Engineer: The target is a DUF3861 domain-containing protein from Bacteroidota: MATTVKKGNHYKLSLEQLSVLKEEKRDDNTLELEFSNHDELFEIVEKVKSKKLFNSEEESTEFALGLKLFTEVMLRNKKHPLFEDLRPHIVDFMKKLKSS

The starting minibinder is: SREIRRAFERVFQMAAISAFLASDPEELAALFRAWVEEEVGDLGLSRELRRLAERSLRRIERGRTVDEVERLADRWERRTFRILNRED

This is the structural model for those sequences.
């Protein structure tokens, strides 16, 4: 019997709309997403925050999480035509980010 | 060949994107092996290219930090395209 299947770190992302621009009644003001990743995302967020690229730590957190989630989808879908012409530019972007 | 070149380009592009956002050198190395098997495992690589890939993957799998794995991958990339350019 297999002992342990290493599946990575498990996360739940919850987004709740705290206020609305329009005065509309909504039944669904939350979005929840569960996902796994082999990387420790909090370490990555702290790494990006340490670069001090933006005016607030909240902005760095938004950037790090958004970038991580975006690139993971791109890497799982490496042959998708949406990413074909973009990938080399993302490579250049990541190199600039690392050297910042 | 163009197919082999494009497959290695994808492998090394994925590696470059992954490395900064990686936290575990062993998992990054495992991704490299998986990508190589998926992208180039069915392609008819020359003996020189196959031996380079096997040696490079073994070195990457022994890497102790993400930075070390990245440096080893960069060297492998340069050597891979040097060989591919000669074979063209």
């Amino acid at each position: 019997m297999a002992t342990t299947v290493k599946k990575g770190n498990h996360y739940k992302l919850s987004l709740e709309q705290l206020s609305v621009l329009k005065e509309e009644k909504r039944d669904d003001n939350t979005l929840e997403l569960e996902f796994s990743n082999h990387d420790e995302l909090f370490e990555i967020v702290e790494k990006v925050k340490s670069k001090k690229l933006f005016n607030s730590e909240e902005e760095s957190t938004e950037f790090a999480l958004g970038l991580k989630l975006f690139t993971e989808v791109m890497l799982r879908n490496k042959k998708h035509p949406l990413f074909e012409d973009l990938r080399p530019h993302i490579v250049d972007f990541m190199k600039k980010l690392k050297s910042s | 060949s163009r197919e082999i070149r494009r497959a290695f380009e994808r492998v090394f592009q994925m590696a470059a994107i992954s490395a900064f956002l990686a936290s575990d050198p062993e998992e990054l190395a495992a991704l490299f092996r998986a990508w190589v098997e998926e992208e180039v495992g069915d392609l008819g690589l020359s003996r020189e290219l196959r031996r380079l890939a096997e040696r490079s993957l073994r070195r990457i799998e022994r890497g102790r930090t993400v930075d070390e794995v990245e440096r080893l991958a960069d060297r492998w990339e340069r050597r891979t395209f040097r060989i591919l350019n000669r074979e063209d």

Analyst: The structures here are modelled, so every effect on binding is a prediction rather than a measurement.

Engineer: The first step makes I17V and E39Q. Binder Ile17 sits against target Thr71, Met74, Leu75, Ile90 and Val91, while binder Glu39 forms a salt bridge with target Lys78. What happens?

Analyst: The variant ranks worse and is set aside. It has no reliable bound pose, so a less filled hydrophobic patch and a lost charge pair are only possible explanations.

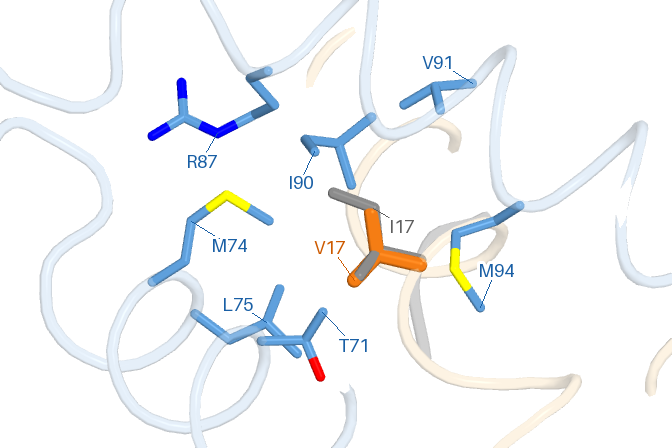
I17V, with the old side chain in gray, the new in orange, and target residues including Met74, Leu75 and Val91 in blue. Only one of the repeated predictions is pictured each time, with dashes for its possible hydrogen bonds; the text follows the consensus of the predictions, so the two can differ.

Engineer: What about I17A, at that same patch, with A19K, where the alanine only grazes target Lys47?

Analyst: Predicted binding is much weaker, again without a trustworthy pose. Alanine may leave a cavity, and the new lysine may repel target Lys47.

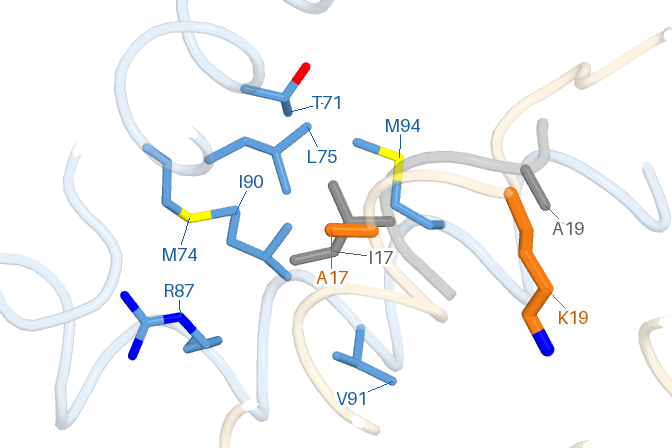
I17A and A19K, with target Thr71, Met74, Leu75 and Val91.

Engineer: Next come S23T and E27N. Binder Ser23 hydrogen-bonds to target Asp39 and the Glu40 backbone. Binder Glu27 pairs with target Lys6 and hydrogen-bonds to target His38.

Analyst: Predicted affinity increases, making this the best design so far. Thr23 keeps both hydrogen bonds and also rests against target Asp39, Glu40 and Ile44. Asn27 loses the salt bridge and hydrogen bond but still touches target His38. Threonine's extra methyl probably seats the binder's loop more snugly, though either mutation could be responsible.

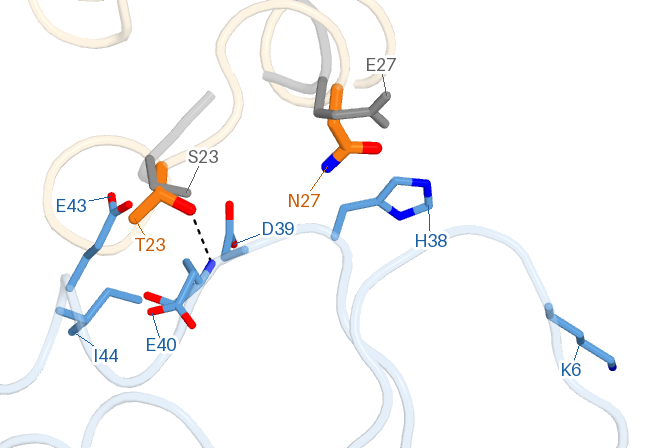
S23T and E27N, with target Lys6, His38, Asp39, Glu40 and Ile44.

Engineer: Carrying those forward, what do S18K, F20Q, A22H and E70Y do? Binder Phe20 contacts target Lys47, Lys51, Met94, Leu97 and Lys98, and binder Glu70 pairs with that Lys98. Ser18 and Ala22 hardly reach the target.

Analyst: The modelled interaction gets weaker. Gln20 retains only target Met94 and Lys98, Tyr70 trades the salt bridge for a hydrogen bond to target Lys95, and His22 adds little. Lys18 pairs with target Asp39 and Glu72 but lies near the target's positive Lys68. The losses and repulsion may outweigh those new pairs.

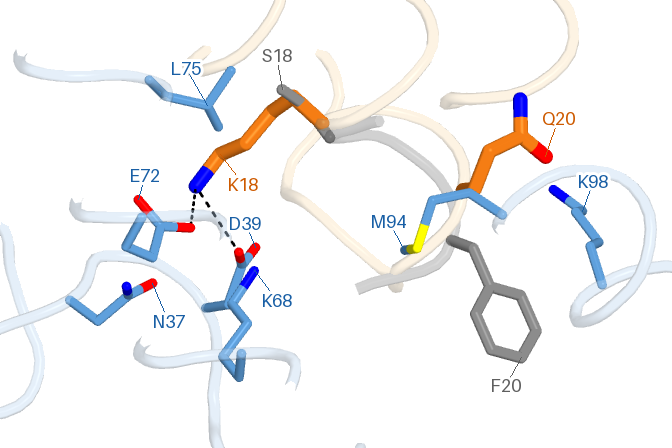
F20Q and S18K, with target Asp39, Lys68, Glu72, Met94 and Lys98.

Engineer: How about M14Q, N27T, E38Q and E70Q? Met14 lies against target Leu75 and Lys78, and Asn27 against target His38. The two glutamates pair with target Lys78 and Lys98, respectively.

Analyst: Predicted affinity decreases sharply. Gln14 keeps only target Leu75, Thr27 still meets the histidine, and both salt bridges become hydrogen bonds. Removing negative charges beside lysines, along with a hydrophobic side chain, plausibly adds up.

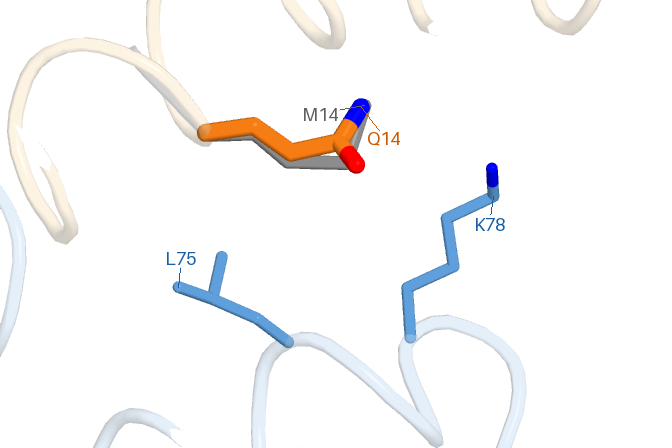
M14Q, with target Leu75 and Lys78.

Engineer: And T23S with N27Q? Thr23 nestles against target Asp39, Glu40 and Ile44, and Asn27 against target His38.

Analyst: This ranks worse than the best design so far. Ser23 preserves the hydrogen bonds but loses packing against target Glu40 and Ile44, while Gln27 still touches the histidine. That supports a role for threonine's methyl group.

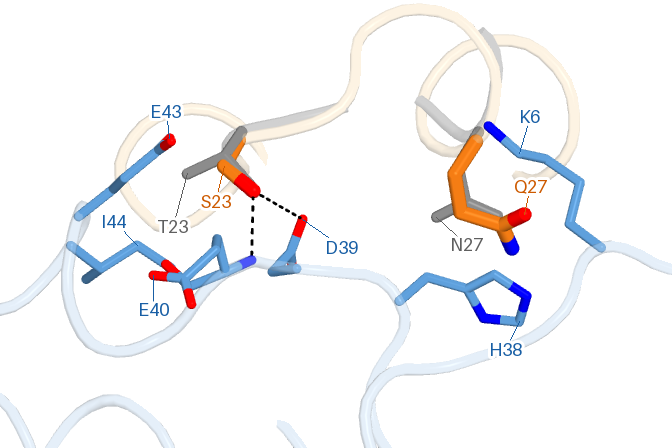
T23S and N27Q, with target His38, Asp39, Glu40 and Ile44.

Engineer: The next step pairs Q13N with L21F. Gln13 touches target Arg87 and Val91. Leu21 sits among target Ile44, Leu67, Lys68, Thr71 and Met94, with a backbone hydrogen bond to that lysine.

Analyst: Predicted binding is far weaker. Asn13 keeps both neighbours. Phe21 reaches target Asp39 but loses target Thr71 and the hydrogen bond, and binder Thr23 loses both of its hydrogen bonds. The bulky ring may displace the adjoining loop.

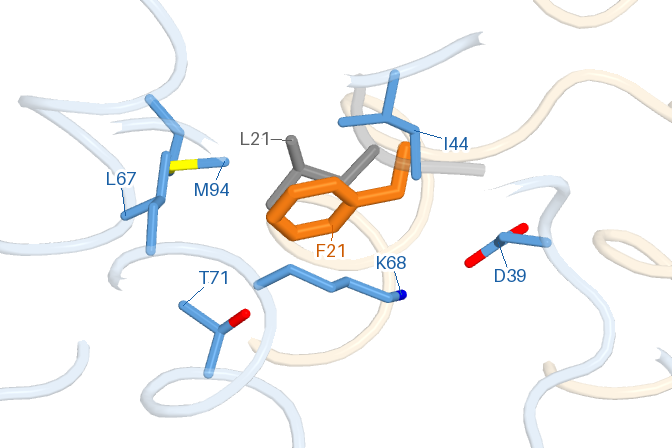
L21F, with target Asp39, Ile44, Leu67, Lys68 and Met94.

Engineer: What if Gln13, against target Arg87 and Val91, and Glu38, paired with target Lys78, change through Q13E and E38W?

Analyst: Predicted affinity decreases. Glu13 touches only target Val91, forming no salt bridge with the arginine despite their opposite charges. Trp38 leans on target Lys78 and Lys79, which may be a poor substitute for a charge pair.

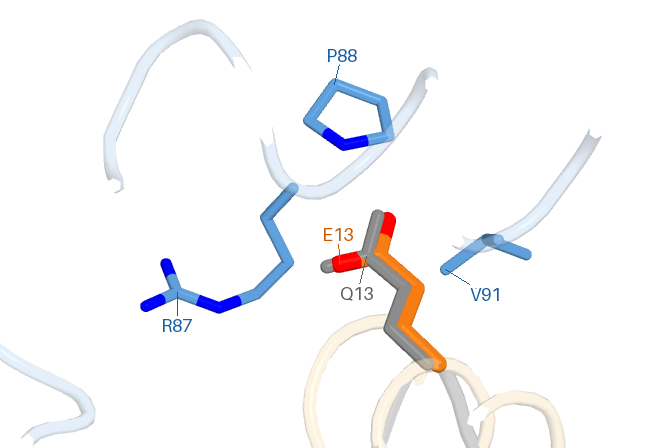
Q13E, with target Arg87, Pro88 and Val91.

Engineer: Now take S18Q, L21V, A22I and E70Q. Leu21 lies between target Ile44, Leu67, Lys68, Thr71 and Met94, and Glu70 pairs with target Lys98. Binder Ser18 and Ala22 make only glancing contact.

Analyst: The modelled interaction gets much weaker. Val21 reaches only target Leu67 and Lys68, suggesting it is too short for this site. Gln18 gains contact with target Leu75 and the Thr71 backbone, but binder Ile17 loses that leucine. Ile22 adds little, and Gln70 replaces the salt bridge with a hydrogen bond.

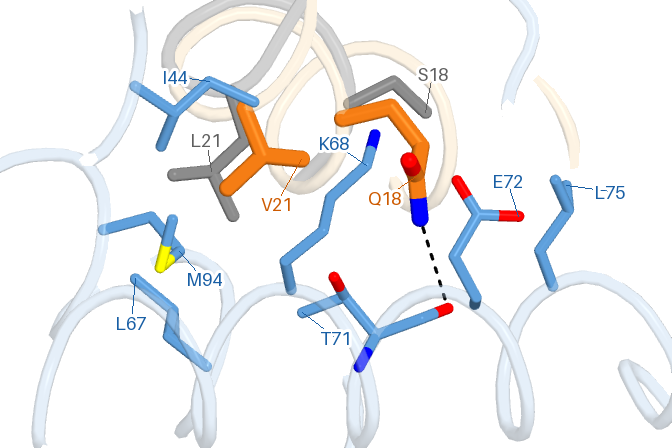
L21V and S18Q, with target Ile44, Leu67, Lys68, Thr71 and Leu75.

Engineer: What about F20V and F32I? Phe20 spreads across target Lys47, Lys51, Met94, Leu97 and Lys98, while binder Phe32 has no lasting target contact.

Analyst: Predicted binding is stronger, so both mutations join the best design so far. Val20 touches just target Met94 and Lys98, while binder Arg10 gains contact with target Arg87 and binder Gln13 hydrogen-bonds to it. The smaller footprint at position 20 does not explain the gain. Either mutation might let the first helix settle differently.

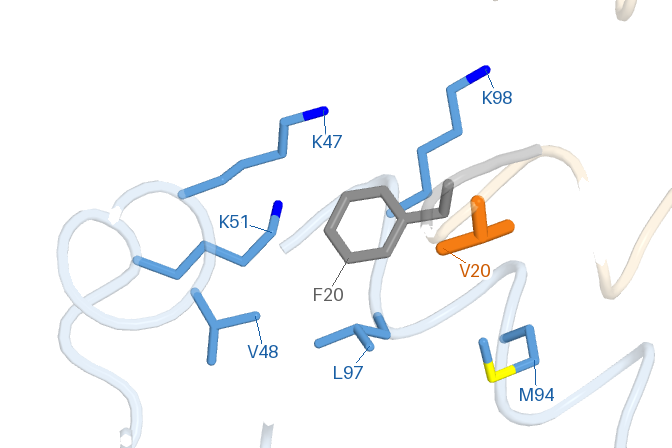
F20V, with target Lys47, Lys51, Met94, Leu97 and Lys98.

Engineer: From there, how do Q13I and A22Y fare? Gln13 has that hydrogen bond to target Arg87, and Ala22 skims target Asp39 and Lys47.

Analyst: The pair ranks far worse, and no dependable pose emerges. Isoleucine's side chain cannot make the hydrogen bond, and tyrosine might crowd the loop, but both explanations are conjecture.

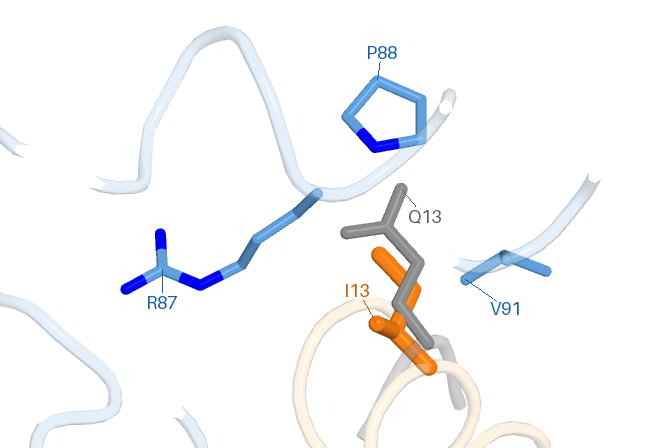
Q13I, with target Arg87, Pro88 and Val91.

Engineer: Next are I17V and L21R. Ile17 now contacts target Thr71, Met74, Leu75, Arg87, Ile90, Val91 and Met94. Leu21 contacts target Ile44, Leu67, Lys68 and Met94.

Analyst: There is a large decrease in predicted affinity. Val17 loses target Arg87 and Ile90. Arg21 pairs with target Glu72 and hydrogen-bonds to target Thr71, but leaves target Ile44 and Leu67 and brings positive charge near Lys68. The new polar contacts apparently cannot repay the lost hydrophobic packing.

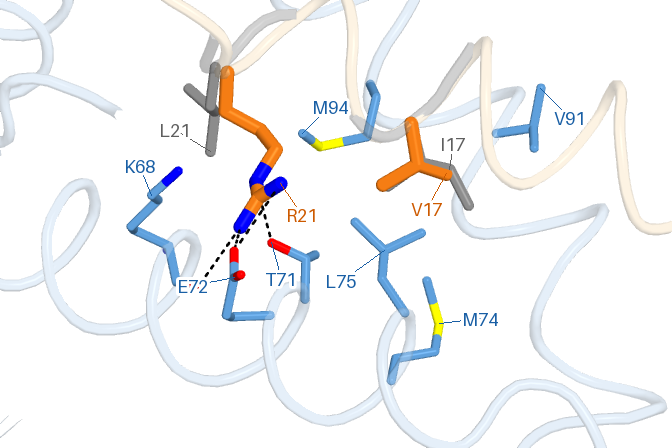
L21R and I17V, with target Lys68, Thr71, Glu72, Met74 and Val91.

Engineer: What follows from A16L, A34Q, E39D and E70A? Ala16 brushes target Val91 and Lys95, and binder Ala34 has no stable target contact. Binder Glu39 and Glu70 pair with target Lys78 and Lys98, respectively.

Analyst: The modelled interaction gets stronger, and all four carry forward. Leu16 settles onto target Val91 and Lys95, binder Asp39 keeps its salt bridge, and Gln34 stays off the interface. Ala70 gives up its charge pair, which therefore seems dispensable. Leucine's added packing is a likely contributor, though its effect is not isolated.

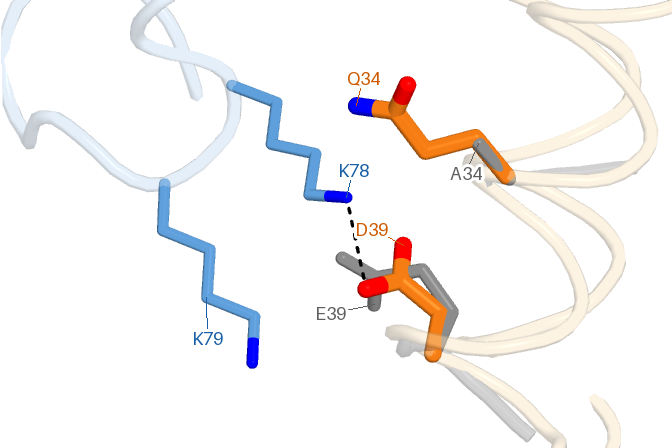
E39D and A34Q, with target Lys78 and Lys79.

Engineer: Then consider L16F, I17V, T23S and D39N. Leu16 touches target Val91 and Lys95, Ile17 the patch around target Met74, and Thr23 target Asp39, Glu43 and Ile44. The binder's own Asp39 pairs with target Lys78.

Analyst: Predicted binding is much weaker. Phe16 exchanges target Val91 for Met94, Val17 loses target Arg87, and Asn39 loses the salt bridge. Ser23 adds a hydrogen bond but lets go of target Glu43 and Ile44. Several small losses probably compound.

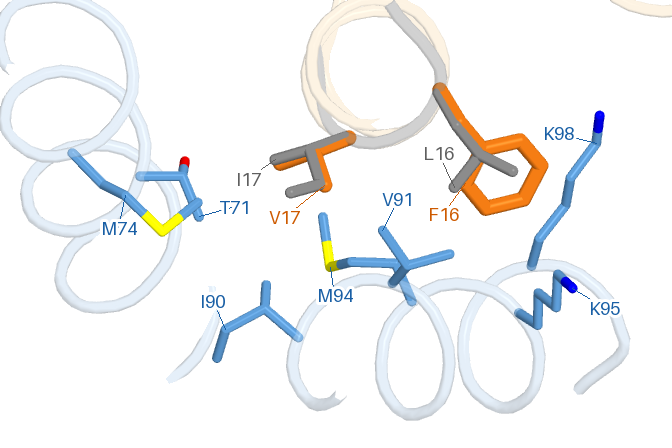
I17V and L16F, with target Met74, Ile90, Val91, Met94 and Lys95.

Engineer: How about R10M, L16F, I17Y and D67K? Arg10 pairs with target Glu84 and touches target Lys78, Lys79 and Arg87. Leu16 and Ile17 share target Val91, while binder Asp67 has no persistent partner.

Analyst: That combination ranks far worse. Met10 loses the salt bridge, Phe16 adds target Met94, and Lys67 stays off the interface. Tyr17 hydrogen-bonds to the target's Arg87 backbone but leaves target Thr71 and Leu75. Binder Gln13 and Leu21 also lose hydrogen bonds, so the larger rings may shift the helix.

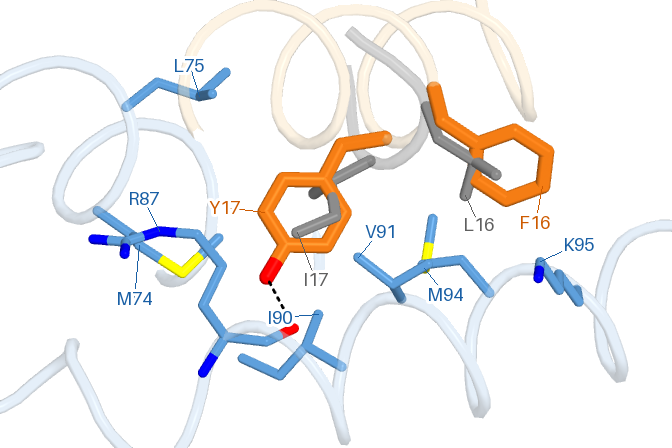
I17Y and L16F, with target Met74, Arg87, Val91, Met94 and Lys95.

Engineer: And T23S with D39E? Thr23 rests on target Asp39, Glu43 and Ile44, and binder Asp39 pairs with target Lys78.

Analyst: Predicted affinity decreases. Ser23 loses target Glu43 and Ile44, while binder Glu39 moves its salt bridge to target Lys79. Every return to serine loses the isoleucine contact, which again points to the methyl group.

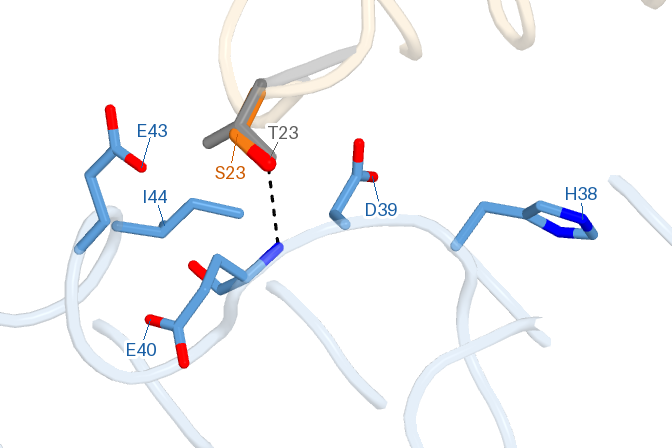
T23S, with target Asp39, Glu40, Glu43 and Ile44.

Engineer: What do L16T, L21Y, D24Y and N27S do? Leu16 touches target Val91 and Lys95, and Leu21 the site around target Leu67. Asp24 has a backbone hydrogen bond to target Asp39, and Asn27 hydrogen-bonds to target His38.

Analyst: The modelled interaction gets far weaker. Thr16 and Tyr21 keep the same neighbours, but Tyr24 and Ser27 lose their hydrogen bonds and scarcely reach the target. Binder Thr23 also slips off target Ile44, suggesting a loosened loop.

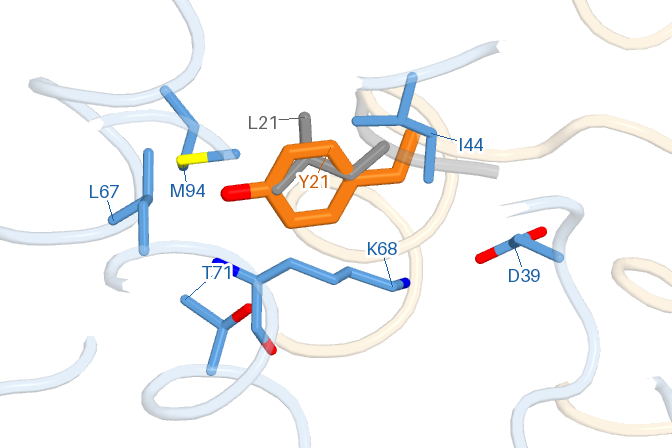
L21Y, with target Ile44, Leu67, Lys68 and Met94.

Engineer: What about S18T and D24Y? Ser18 only grazes target Leu75, and Asp24 has that backbone bond to target Asp39.

Analyst: Predicted binding is much weaker, with no reliable pose to explain it. Both variants carrying Tyr24 fare poorly, hinting that the loop suits aspartate better, though branched Thr18 could also strain the helix.

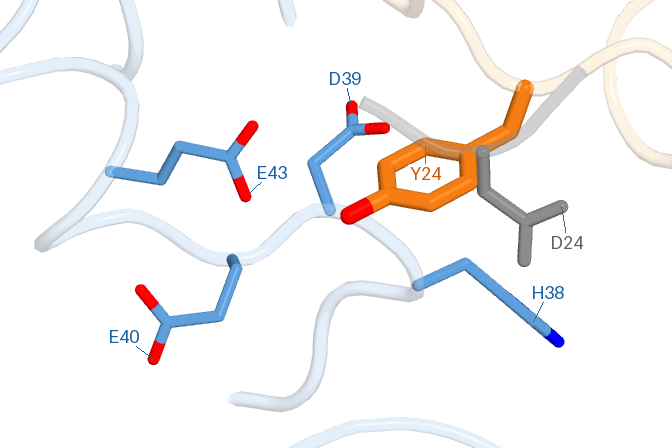
D24Y laid onto the earlier design's pose, with target His38, Asp39, Glu40 and Glu43.

Engineer: Which design is best overall?

Analyst: The one carrying A16L, F20V, S23T, E27N, F32I, A34Q, E39D and E70A. It ranks far better than the start, and its interface is predicted with confidence.

Its sequence is: SREIRRAFERVFQMALISAVLATDPENLAALIRQWVEEDVGDLGLSRELRRLAERSLRRIERGRTVDEVARLADRWERRTFRILNRED

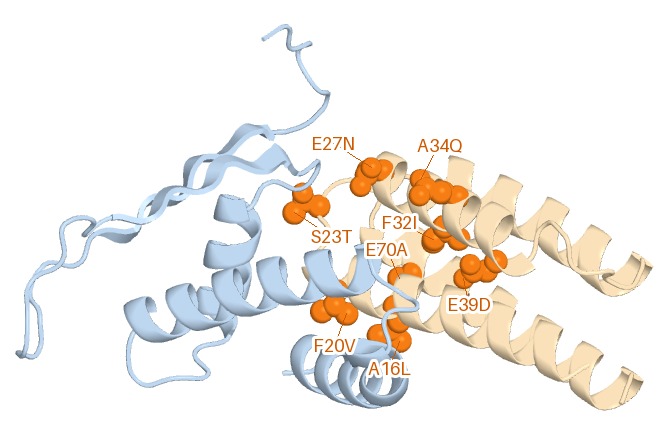
The whole final complex, with the target in pale blue, the binder in pale orange, and side chains that differ from the start as orange spheres.

Engineer: So what does this target want from a binder?

Analyst: Mutations always come in groups here, so individual preferences are inferred. The predictions favor a mostly aliphatic face on the binder's first helix. Ile17 fills the patch around target Met74, Leu75, Ile90 and Val91, and Leu21 reaches target Ile44, Leu67 and Met94. Binder Met14, Leu16 and Val20 flank them.

In and just after the loop, they favor Thr23 for packing and hydrogen bonding, Asp24 beside target Asp39, and Asn27 at target His38. Around the edge, they favor Gln13 hydrogen-bonding to target Arg87, Arg10 pairing with target Glu84, and acidic side chains at binder positions 38 and 39 facing target Lys78.

They argue against smaller or aromatic residues at binder positions 17 and 21, a positive charge at 21, serine at 23, tyrosine in the loop, and neutralizing the acids beside target Lys78. Extra contacts do not reliably improve predicted binding when they come at the expense of this close fit.